Scientist: The target is an AA1-like domain-containing protein from Penicillium.

Target sequence: MKFSLPFCLALVTYITPALADGVAADVNIRYVDGEDEQISIFSDTGCYDTVNPTTSVRSIDVSQVDDRPKCIFYTDPGCKGDDWTIEVPKNSETGTKTQRFSRSFIVASLECFKAE

Starting binder: QERRRRRRRRLLRNFLLNLLANVARNYGLRDPAVIRRIKRAIREITEANLSEEEKLEQFVKRIAELFPDDAPEIRRRLYRRFRRYQRFLRRAQ

Folding the sequences together gives this model.
């Protein structure tokens, strides 16, 4: 009666998370006052509320870690309000996409995904 | 006041998850079981009746155990990030 091991291995492989390494993106938010917020975010974190939702943003870098990322940035906490997307393009030489802002803008939350 | 405390607790949880992701990237932590264990610890730490500095210390101890040779550097880096986090929160008030 020694036939249980193959079933255990099959179950482990079946339910192993696709994101074993887990980091979806590195995000750097640069504010108009010269401060920045550096965020490394797991793919399964979901919505991430920022710690500085009231200072205007000058620029945002989104950098690839494992998979090519797409990040959505929101004006309200909880991934609500107005939004925009920053996606690292396919065949990016640097793996980083920088968005600059010419008008006043705030980021109160964000979320990141694997881009297609 | 209760909304402020709940929001503050959520922000700290997110901050500690951010620190874990940063450590995972910079020190090569890839074992999903270890990552999940630390994520569970983060939930317990953030819910504890402790100051935010005490909560950070508990988190730093957990990380340092994983990387004993790098522990002094990790401690310095994580506390530096925490001081910046605190500065942002004071300005947001």
């Amino acid at each position: 009666m020694k036939f249980s091991l193959p079933f255990c291995l099959a179950l482990v492989t079946y339910i192993t998370p696709a994101l074993a390494d887990g980091v979806a993106a590195d995000v750097n938010i640069r504010y108009v006052d010269g401060e920045d917020e550096q965020i490394s975010i797991f793919s399964d974190t979901g919505c991430y509320d920022t710690v500085n939702p009231t200072t205007s943003v000058r620029s945002i870098d989104v950098s690839q870690v494992d998979d090519r990322p797409k990040c959505i940035f929101y004006t309200d906490p909880g991934c609500k309000g107005d939004d925009w997307t920053i996606e690292v393009p396919k065949n990016s030489e640097t793996g980083t996409k920088t968005q600059r802002f010419s008008r006043s803008f705030i980021v109160a939350s964000l979320e990141c995904f694997k881009a297609e | 006041q209760e909304r402020r405390r709940r929001r503050r607790r959520r922000l700290l949880r997110n901050f500690l998850l951010n620190l874990l992701a940063n450590v995972a990237r910079n020190y090569g932590l890839r074992d999903p079981a270890v990552i999940r264990r630390i994520k569970r610890a983060i939930r317990e730490i953030t819910e504890a009746n402790l100051s935010e500095e005490e909560k950070l210390e508990q988190f730093v101890k957990r990380i340092a155990e994983l990387f004993p040779d790098d522990a002094p550097e990790i401690r310095r880096r994580l506390y530096r990030r925490f001081r910046r986090y605190q500065r942002f929160l004071r300005r947001a008030q």

Colleague: All structures and binding effects here are model predictions, so experiments might show something different.

Scientist: The first round is F88M, in the binder's fourth helix. What happens?

Colleague: It outperforms the starting design in silico and becomes the running best. F88 lies against the target's E35, D36, V51 and N52, whereas methionine keeps V51 and reaches E37. The binder's L89 also settles against V51, though its R87 loses a salt bridge to the target's E35. A flexible chain may suit this largely acidic patch better than a rigid ring.

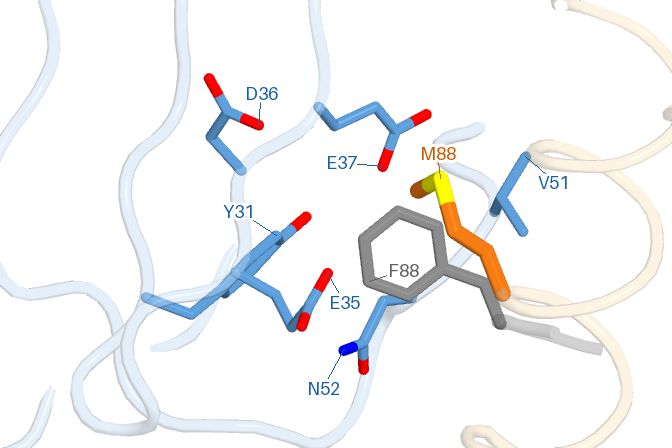
F88M near target E35, D36, E37, V51 and N52, with the old side chain gray, the new one orange and target residues blue. Each close-up shows one of several predicted models, with close polar atoms joined by dashes; the text follows the consensus of the predictions, so the two can differ.

Scientist: What about R25K, in the first helix?

Colleague: Computed binding goes up, so K25 is carried forward. Both side chains form a salt bridge with the target's D26 and touch its V65, but lysine also rests against D26. Elsewhere, the binder's N18 gains a hydrogen bond to target Y48, while its A21 and A24 meet target I41 and F42, respectively. The smaller charged tip may let the helix seat more snugly.

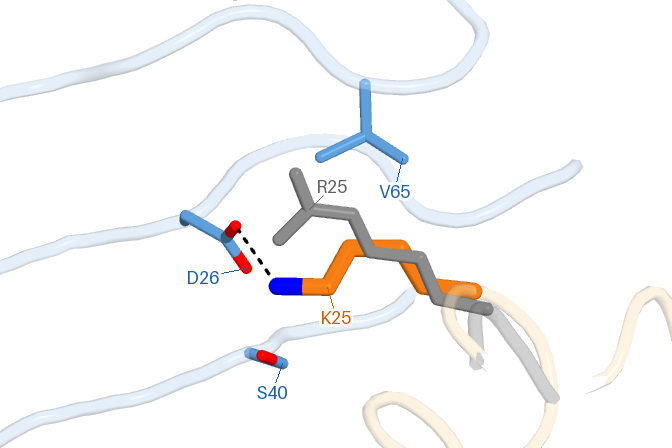
R25K with target D26, S40 and V65.

Scientist: And K25S at that same position?

Colleague: That scores below the running best, so lysine stays. Serine still touches the target's V65, but offers D26 a hydrogen bond in place of the salt bridge. The binder's R81 gains a hydrogen bond to target Q38, while the links from binder L11 to target D49 and from binder N18 to target Y48 are lost or weakened. A neutral hydroxyl is probably a poorer partner for aspartate than a positive charge.

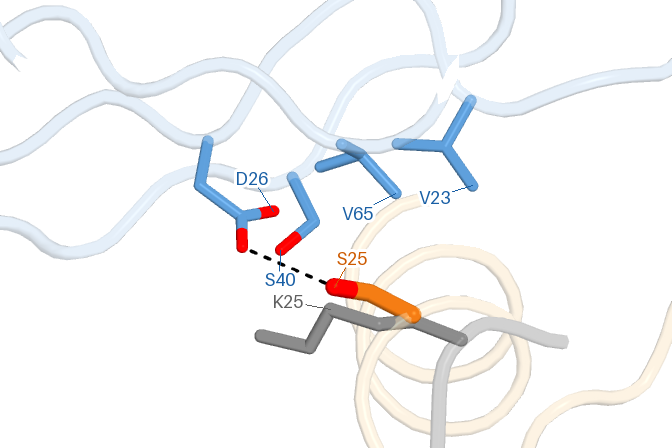
K25S with target V23, D26, S40 and V65.

Scientist: How does N14F fare, earlier in that helix?

Colleague: It scores above the running best and is kept. Asparagine touches only the target's Y48, while phenylalanine spreads across C47, Y48 and D49. The broad ring plausibly buries more of this loop and makes a good neighbour for the tyrosine.

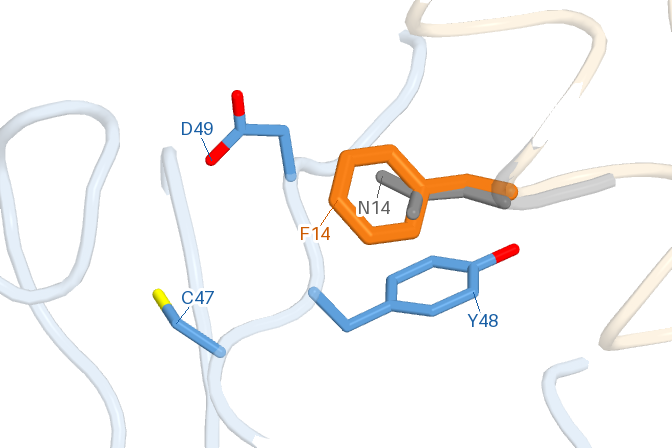
N14F with target C47, Y48 and D49.

Scientist: What does P32K do in the second helix?

Colleague: Computed binding is essentially unchanged, and proline stays. Proline only grazes the target's D21. Lysine makes fuller contact but forms no salt bridge, which may be why the added charge brings no benefit.

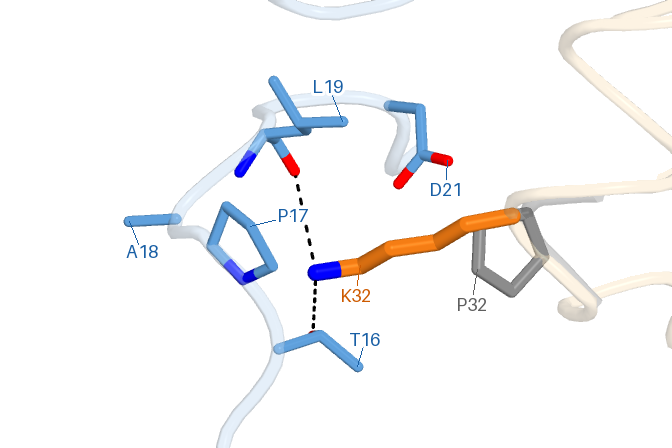
P32K with target T16, P17, A18, L19 and D21.

Scientist: Back at the binder's position 88, what about M88N?

Colleague: It scores level with the running best, which keeps methionine. Asparagine gives up contact with the target's E37 and N52, retains V51 and forms a hydrogen bond to the backbone of D36. That looks like an even trade, suggesting the position need not be hydrophobic.

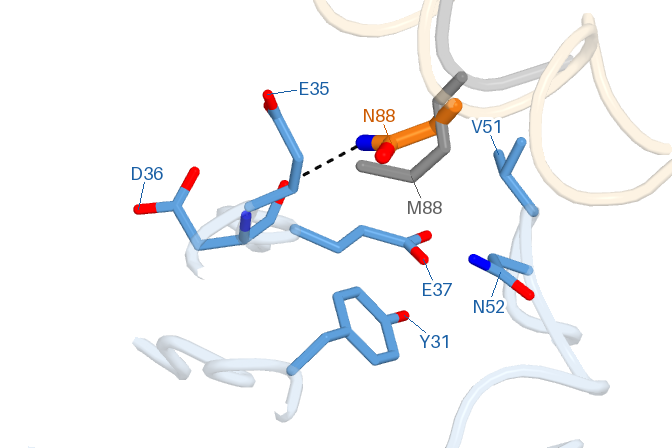
M88N with target E35, D36, E37, V51 and N52.

Scientist: And R81Y, also in the fourth helix?

Colleague: Computed binding goes down sharply, so arginine remains. R81 donates a hydrogen bond to the target's Q38, while tyrosine finds no lasting partner. The binder also loses N18's hydrogen bond to target Y48 and A21's contact with target I41. Arginine's reach and flexibility seem to matter here, with effects extending to the first helix.

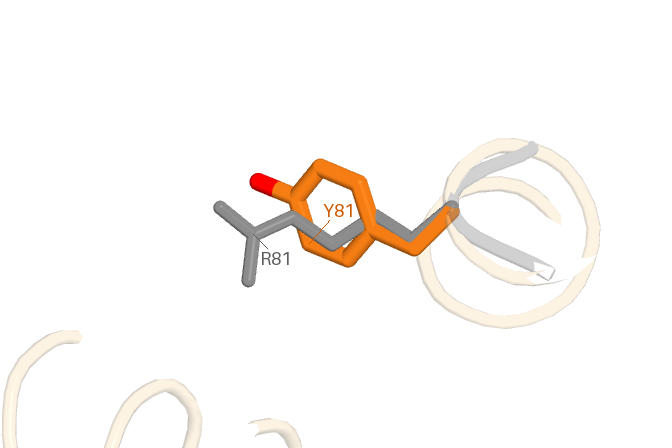
R81Y with the old binder laid onto the new pose, where no target residue is close enough to be drawn.

Scientist: What comes of F15H, in the first helix?

Colleague: It performs about the same in silico and is not adopted. Either ring only brushes the target's Y48, so the position appears peripheral. The binder's R30 gains some contact with target D66, to no evident advantage.

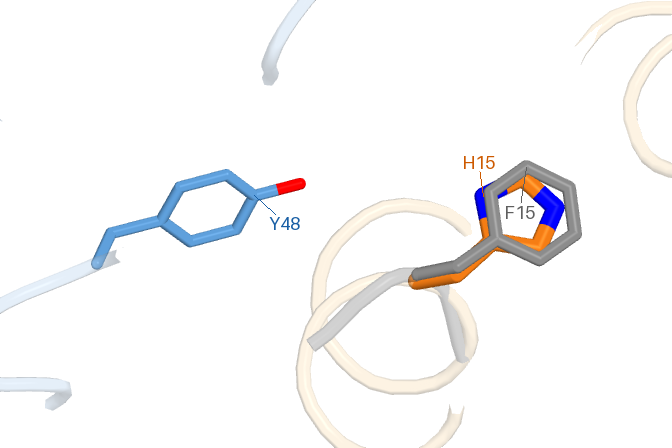
F15H with target Y48.

Scientist: How about L89V, near the binder's C-terminus?

Colleague: Computed binding holds steady, and leucine is retained. Both side chains rest against the target's V51, so a shorter hydrophobic group apparently serves just as well.

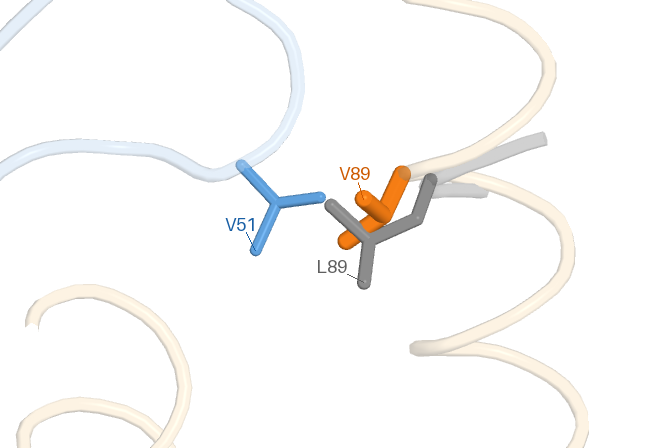
L89V with target V51.

Scientist: And I35F, in the second helix?

Colleague: It underperforms in silico by a wide margin, so isoleucine stays. Both residues touch the target's F42, but with phenylalanine the binder's N18 loses its hold on target Y48, and its A21 leaves target I41. I would infer that the ring is too bulky and displaces the neighbouring helix.

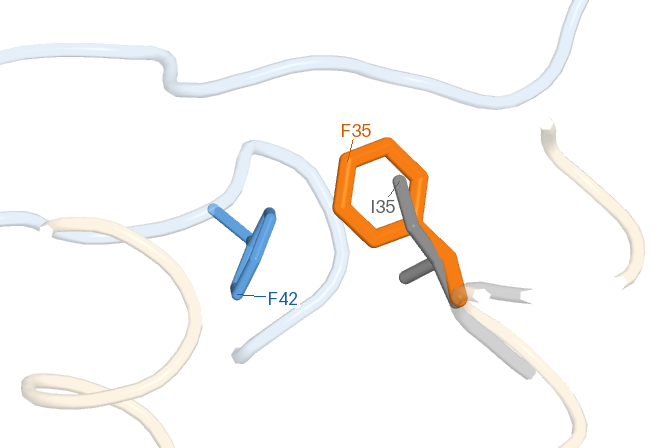
I35F with target F42.

Scientist: What happens with A21M, in the binder's first helix?

Colleague: It scores far below the running best and is dropped. Alanine nestles against the target's V23, S40, I41 and F42, and methionine keeps all but I41. The binder's N18 also loses its hydrogen bond to the backbone of target Q38 and its close fit against Y48, while binder F14 leaves target C47. The longer side chain probably props the helix away from the target's strand.

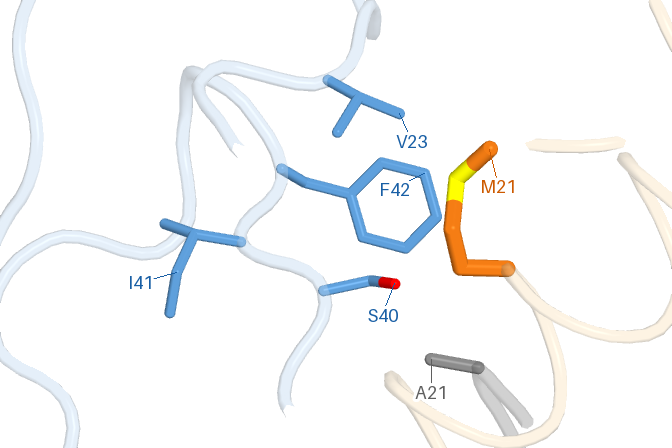
A21M with target V23, S40, I41 and F42.

Scientist: What about R30M, in the loop after that helix?

Colleague: Computed binding goes down a long way, and arginine is kept. R30 forms a salt bridge with the target's D66, whereas uncharged methionine makes no persistent contact. No other contact changes, which points to that charge pair as the likely cause.

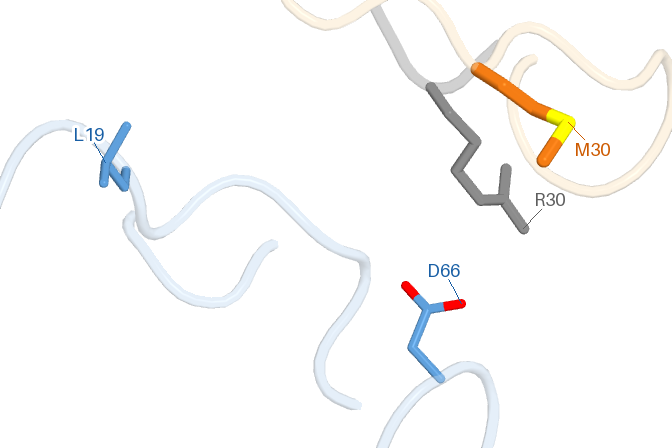
R30M with target L19 and D66.

Scientist: How does K25R fare, restoring the original residue now that F14 is present?

Colleague: It underperforms in silico, so lysine stays. Arginine keeps the salt bridge to the target's D26 and the contact with V65, and the binder's K39 gains a salt bridge to target D21. However, binder N18 parts from target Y48, and binder A21 from target I41. This largely mirrors the earlier swap, suggesting that the shape of the charged group matters as well as its charge.

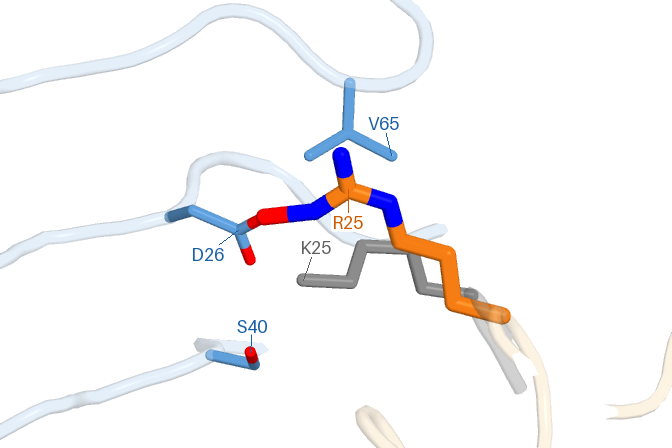
K25R with target D26, S40 and V65.

Scientist: And F15Y?

Colleague: It ties with the running best in silico, and phenylalanine remains. Tyrosine, like phenylalanine and histidine, only skims the target's Y48. The binder's M88 loses contact with target N52, at no apparent cost.

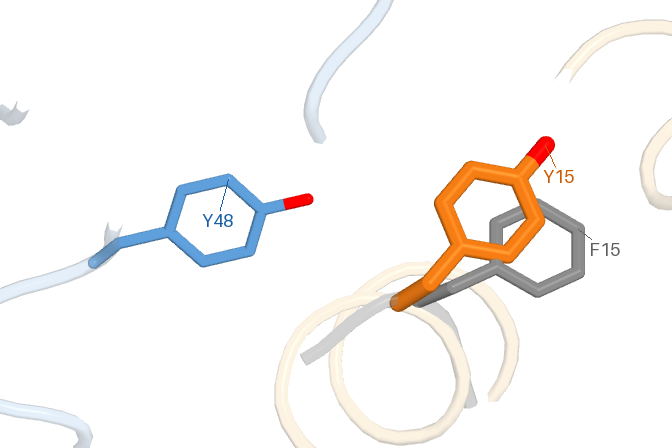
F15Y with target Y48.

Scientist: What does N22S do, further along the first helix?

Colleague: Computed binding hardly moves, so asparagine is left in place. Both polar side chains sit at the fringe of the target's S40, and there seems to be little interaction to gain or lose.

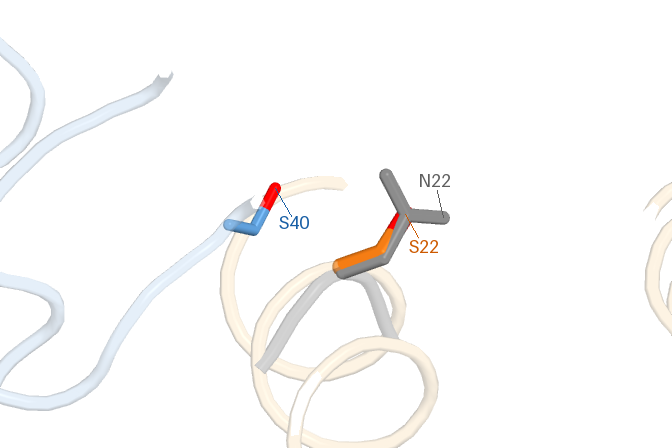
N22S with target S40.

Scientist: And L20Q, in the same helix?

Colleague: It scores far below the running best and is set aside. Leucine lies against the target's F42. With glutamine, the binder's placement is too uncertain to read new contacts from. A polar amide may spoil the hydrophobic cluster around F42, though that remains an inference.

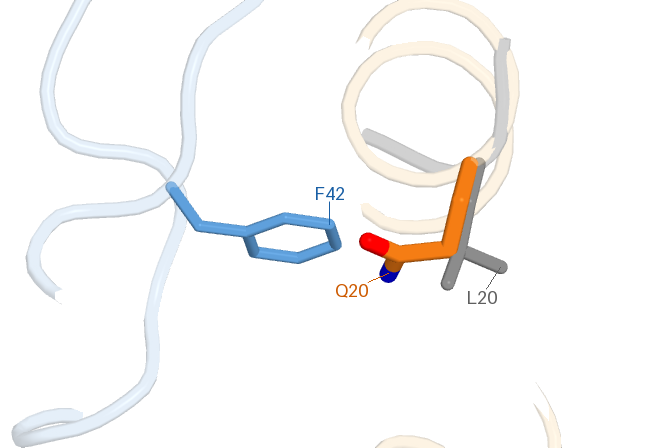
L20Q with target F42, the variant laid onto the earlier design's pose.

Scientist: Which design is best overall?

Colleague: The one carrying F88M, R25K and N14F. Its computed binding is far above that of the starting design, and its interface is predicted with confidence.

Final binder: QERRRRRRRRLLRFFLLNLLANVAKNYGLRDPAVIRRIKRAIREITEANLSEEEKLEQFVKRIAELFPDDAPEIRRRLYRRFRRYQRMLRRAQ

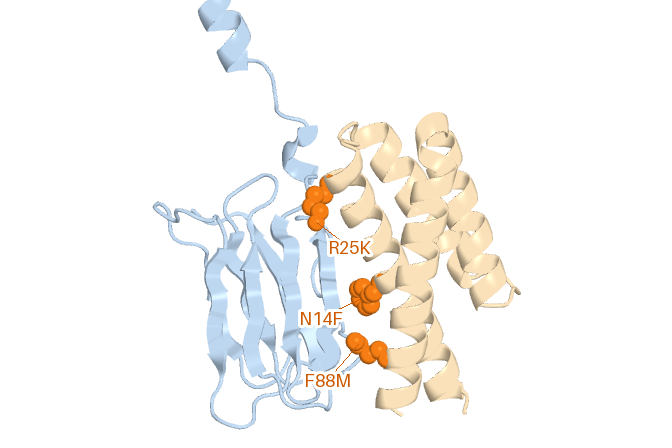
The whole final complex, with the target pale blue, the binder pale orange and side chains that differ from the start as orange spheres.

Scientist: So what does this target want from a binder?

Colleague: The predictions favor a close hydrophobic fit around the target's F42, using leucine at binder position 20, a small alanine at 21 and isoleucine at 35. Nearby, an aromatic ring at binder position 14 covers the target's Y48 loop. The binder's N18 hydrogen-bonds to Y48 and to the backbone of target Q38 and S40. It is never edited itself, but its contacts often suffer when computed binding falls.

Around that core, the predictions favor long, positive side chains on the binder: lysine at 25 for target D26, arginine at 30 for target D66, and arginine at 81 for target Q38. Binder position 88, beside target V51, does better with methionine than phenylalanine and also accepts asparagine. Binder positions 15, 22, 32 and 89 tolerate the edits tried without improving.

The things to avoid in the binder, by these predictions, are extra bulk at 21 or 35, a polar residue at 20, serine or arginine at 25, and giving up the arginine at 30 or 81.